# Shaping a minibinder for a Gcp-like protein

The target is a Gcp-like domain-containing protein from Zetaproteobacteria, possibly a single domain of the full protein. The site considered here is a largely helical surface with nonpolar, polar and charged residues.

Target sequence: MKQSMNILALDTATDITCACLHVNGHDYPAALDGGQRIRSTGIMPLLTGLLEQAGLEWKQLQLLAFSQGPGSFTGLRIGAATLAGINAGLHLPVLHLSSLAVTARQAAVTDQLWVVEDARAGEAFVGCYQDDAAVMPERCMQWQDIVSQLPPGRFVCHAEPPVAMPGWQRQPLLLDRATALGQQVQAVLPAQDKQCALPVYPAPAYMQLSQAERSAHAR

Starting minibinder, 68 residues: MKSEEEERREEVEEALRRFKRRLKEELEWFEEDPDDDDEEDEEDKKEFKEYLKDLKKSFKKLLKSFFN

All structures are computed, and the effects on binding are estimates that no experiment has tested. Each design is made from, and compared with, the best so far, called the baseline.

## 1. Y51W and S65E

Binder Y51 in helix 2 becomes tryptophan, and S65 in helix 3 becomes glutamate. Their original contacts are unknown because the starting binder cannot be placed reliably on the target. The design ranks lower and is dropped. Its placement is also uncertain, so contacts offer no explanation.

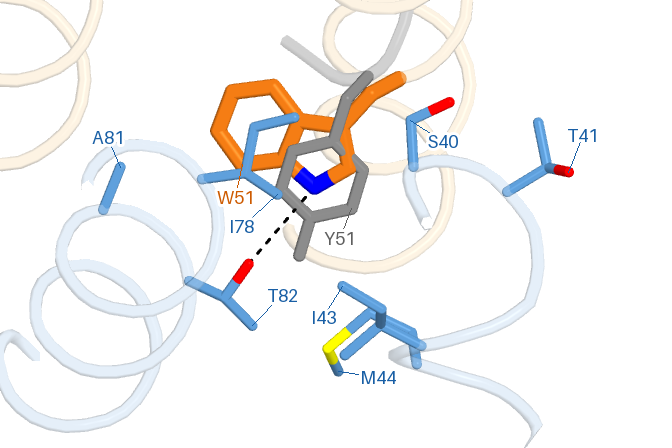
Y51W near target S40, I78, A81 and T82, with the old side chain gray, the new one orange and target residues blue. In every panel, a dashed line is a polar contact in that particular model; the discussion ignores those that don't recur across predictions.

## 2. K20E and S58K

K20E reverses a charge in binder helix 1, while S58K adds one in helix 3. Neither original residue has assignable contacts. The pair is predicted to stabilize the complex and enters the baseline. The binder now has a defined position, with K58 lying against target M44 and hydrogen-bonding to the target T41 backbone. E20 makes no lasting contact, so lysine's reach is a plausible, though unisolated, cause.

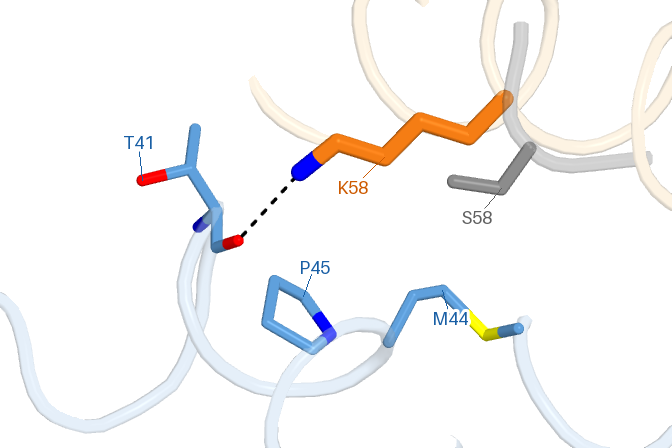
S58K beside target T41, M44 and P45.

## 3. E25F, W29E and D44H

In binder helix 1, E25 has no regular partner and W29 rests against target R77. In helix 2, D44 touches target T74 and forms a salt bridge with target R120. Mutating all three is expected to reduce affinity, and the baseline stands. No reliable binding geometry remains, perhaps because an aromatic contact and a charge pair disappear together.

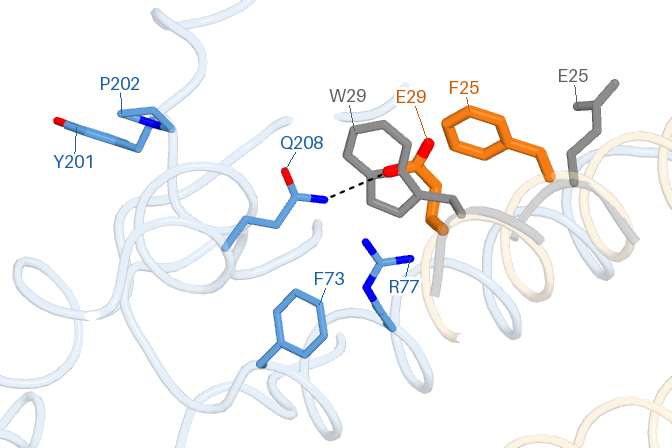
W29E and E25F with target F73, R77 and Y201.

## 4. K46E, L63F and F66I

Binder K46, in helix 2, makes no persistent contact. In helix 3, L63 grazes target G89, while F66 touches target W58, I86, G89 and L90 and hydrogen-bonds through its backbone to target K59. The triple mutant ranks higher and becomes the baseline.

E46 remains free, F63 covers target G85, A88 and G89, and I66 keeps target G89 and L90. Binder W29 and F59 gain contacts with target F73 and T82, respectively. Glycine and alanine leave room for a ring, so redistributing bulk may improve the fit.

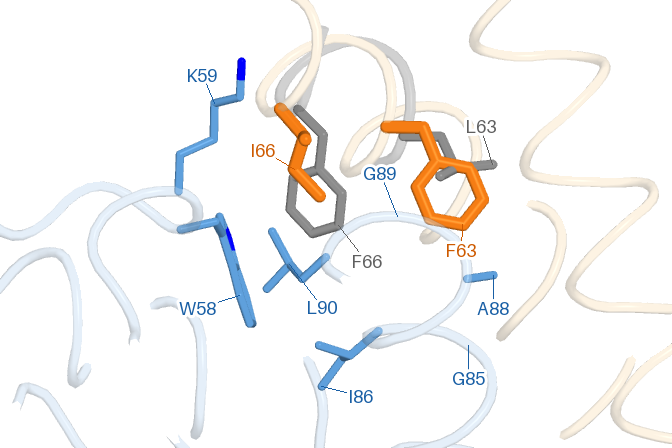
F66I and L63F with target W58, G85, A88, G89 and L90.

## 5. D41E and D44V

Both aspartates lie in binder helix 2, where D41 has no steady partner and D44 currently touches only target T74. This design is predicted to bind worse and is set aside. The binder shifts, but E41 stays free and V44 still meets target T74, leaving the result unexplained.

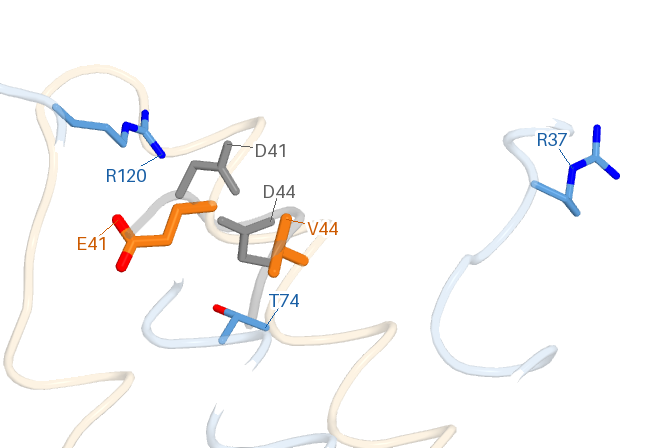
D44V and D41E with target R37, T74 and R120.

## 6. D33Y, L55F and L62V

Binder D33 lies in a loop without lasting target contact. In helix 3, L55 touches target M44 and A81, and L62 touches target W58. Together the mutations are expected to enhance affinity greatly, and all are carried forward.

The binder repositions, with V62 nestling among target W58, I86 and L90. F55 only brushes target A81, and Y33 remains free. Binder V12 gains target A88 and G89, binder R18 loses target A88, and binder F19 trades target G85 for A81. The compact valine may permit closer seating, although the three effects cannot be separated.

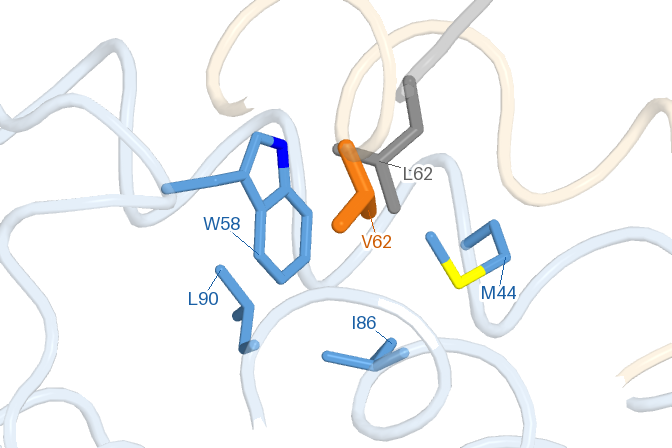
L62V with target M44, W58, I86 and L90.

## 7. E47H and V62Y

Binder E47, in helix 2, forms a salt bridge with target R39 and touches target T74 and I78. Binder V62 occupies the hydrophobic patch around target W58. The double mutation is predicted to destabilize the complex markedly and is discarded.

In a shifted arrangement, H47 meets target Q36 and R37 and hydrogen-bonds to target S40, while Y62 moves to target M44. Binder E40 also loses target R120. The missing salt bridge and an oversized tyrosine could both contribute.

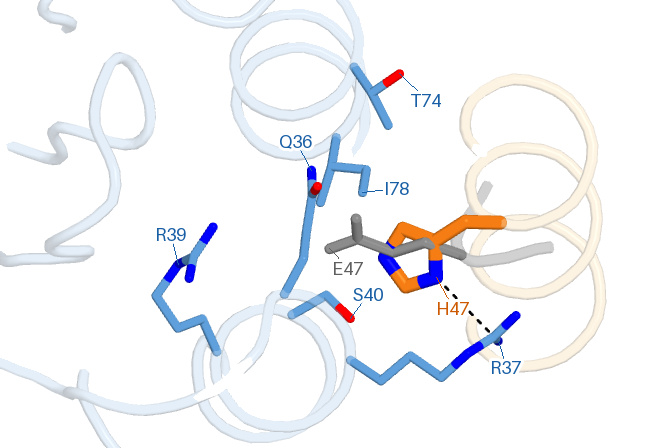
E47H with target Q36, R37, R39 and S40.

## 8. F30D, K58R and F59V

Binder F30, in helix 1, lightly contacts target F73, T74 and R77. In helix 3, K58 now hydrogen-bonds to the target S40 backbone, and F59 lies against target M44, T82, G85 and I86. The design ranks far lower, leaving the baseline intact. It cannot be positioned with confidence, possibly because removing both rings sacrifices too much nonpolar packing.

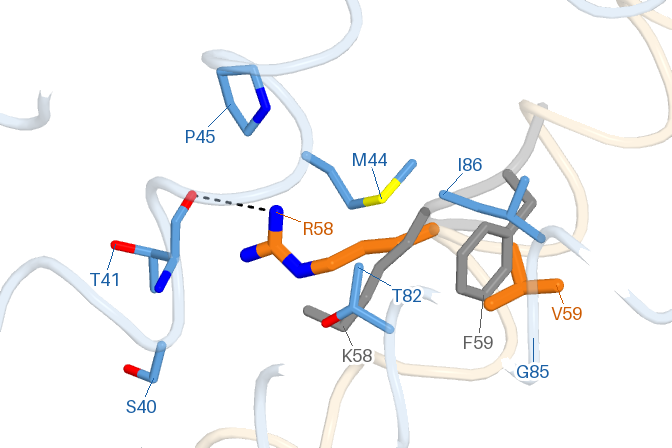
F59V and K58R with target S40, M44, T82 and I86.

## 9. F30H and I66M

Histidine replaces binder F30, which skims the surface around target F73, and methionine replaces binder I66, which touches target G89 and L90. Much worse binding is predicted, so neither is kept. The new contacts are uncertain. A more polar ring or a more flexible chain might fit these surfaces less well.

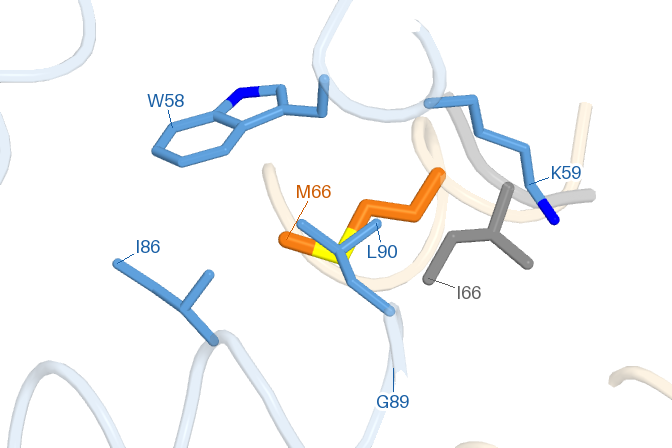
I66M with target W58, I86, G89 and L90.

## 10. F48N

Binder F48, in helix 2, makes only glancing contact with target T74, R77 and I78. Asparagine here is expected to reduce affinity sharply, and the baseline stays. The model finds no dependable placement. Such light contacts hardly explain the loss, suggesting that the ring may support the binder's own fold.

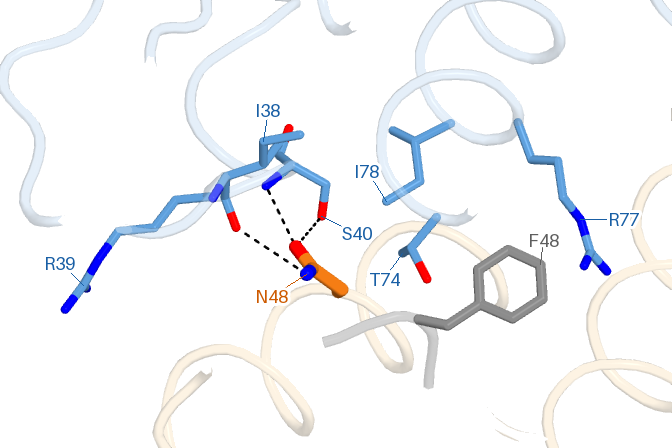
F48N with target T74, R77 and I78.

## 11. E26L

Leucine replaces binder E26, a helix 1 residue that forms a salt bridge with target R77. This mutation is predicted to destabilize the complex severely and is rejected. The binder no longer settles into a clear position. Leucine cannot balance arginine's charge, so the lost pairing is the likely cause.

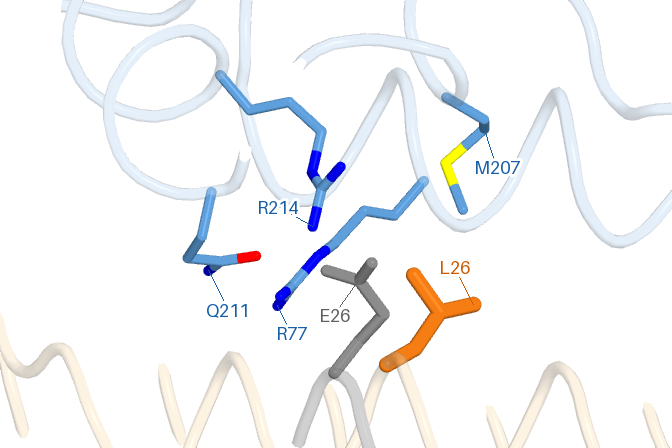
E26L overlaid on the earlier design's pose, near target R77, Q211 and R214.

## 12. E47K and F59Y

E47K reverses the binder charge paired with target R39, while F59Y adds a hydroxyl to the ring contacting target M44, T82, G85 and I86. The design ranks far below the baseline and is dropped. Its geometry is unresolved, but repulsion from arginine and burial of a polar group are both plausible penalties.

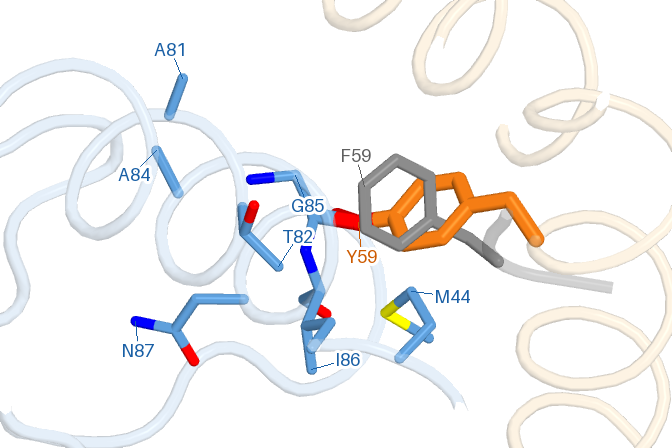
F59Y with target M44, T82, G85 and I86.

## 13. E26L and E43Y

Binder E26, the partner of target R77, again becomes leucine, and E43, a helix 2 residue without regular target contact, becomes tyrosine. The pair is predicted to bind far worse and is not retained. No convincing placement emerges. Since E26L alone has a similar effect, little can be inferred about E43Y.

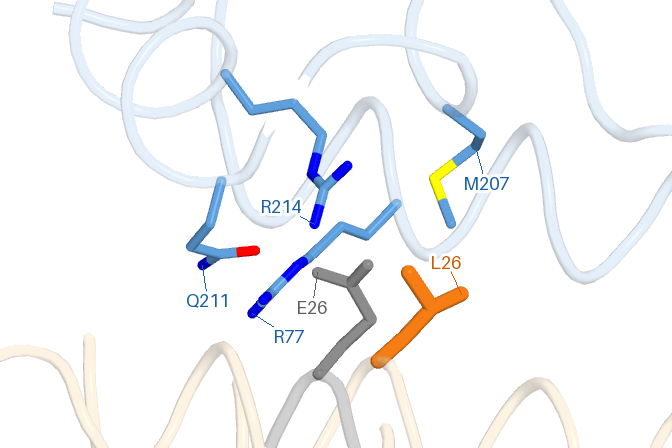
E26L superimposed on the earlier design's pose, with target R77, M207 and Q211.

## 14. F19L

Binder F19, in helix 1, rests against target A81 and A84. Changing it to leucine is expected to enhance affinity, giving a new baseline. L19 keeps only target A84, and binder V12 loses target G89. The contacts alone do not explain the gain, though a smaller hydrophobic side chain may fit with less strain.

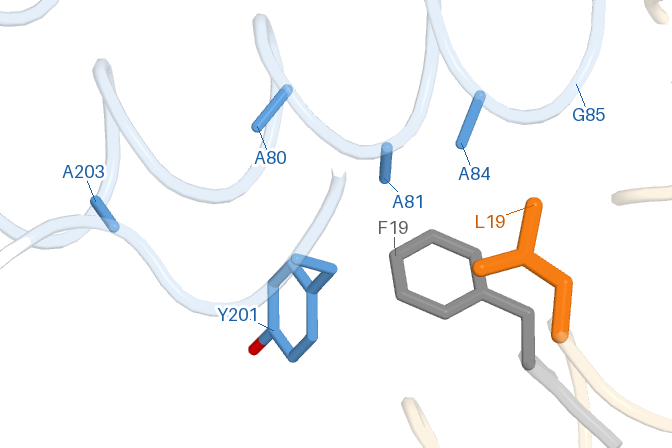
F19L with target A81, A84 and G85.

## 15. E11K, E25R and E32D

These mutations replace three glutamates in binder helix 1, none with a persistent target partner. The design ranks much lower, and the baseline holds. K11 and R25 remain free, while the D32 backbone hydrogen-bonds to target R219. The binder shifts, gaining some contacts but pulling its V12 and L16 off target A88. Added positive charge may disturb the helix or its alignment.

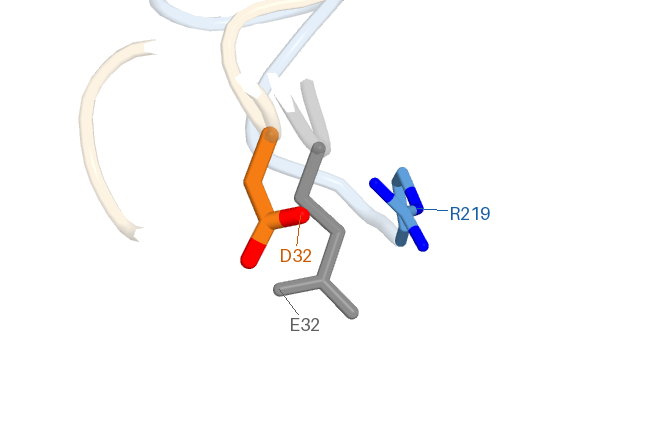
E32D near target R219, with the old binder laid onto the new pose.

## What the target favors

Design 14 is the best overall and is predicted to bind far better than the start, with a confidently modeled interface. It carries F19L, K20E, D33Y, K46E, L55F, S58K, L62V, L63F and F66I.

Final sequence: MKSEEEERREEVEEALRRLERRLKEELEWFEEYPDDDDEEDEEDKEEFKEYLKDFKKKFKKVFKSIFN

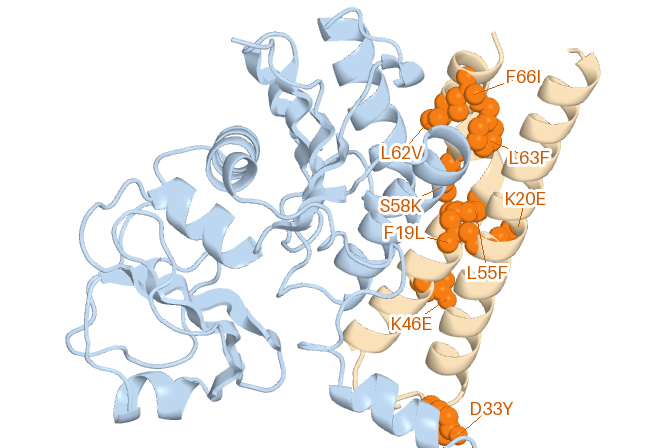
The final complex, with the target pale blue, the binder pale orange and side chains that differ from the start as orange spheres.

The predictions favor a closely fitted nonpolar center. Binder V12, A15, L16, L19 and L23 lay aliphatic side chains along target A81, A84, G85 and A88. Binder F59 supplies a ring near target M44 and I86, while branched V62 and I66 cover the patch around target W58 and L90. Binder Y51 combines packing with hydrogen bonds to target T82.

Around this center, the models favor acidic residues facing arginines: binder E26 with target R77, binder E47 with target R39, and binder E40 and D44 with target R120. Of these, only E26 is tested alone. Lysine appears to suit binder positions 58 and 61, reaching the target's S40 backbone and E52, respectively.

The predictions argue against removing those acids, placing a bulky ring at binder position 62, or making binder F30, F48 or F59 smaller or more polar, although much of this evidence comes from combined mutations. As F48 suggests, even a residue with little target contact can be worth preserving.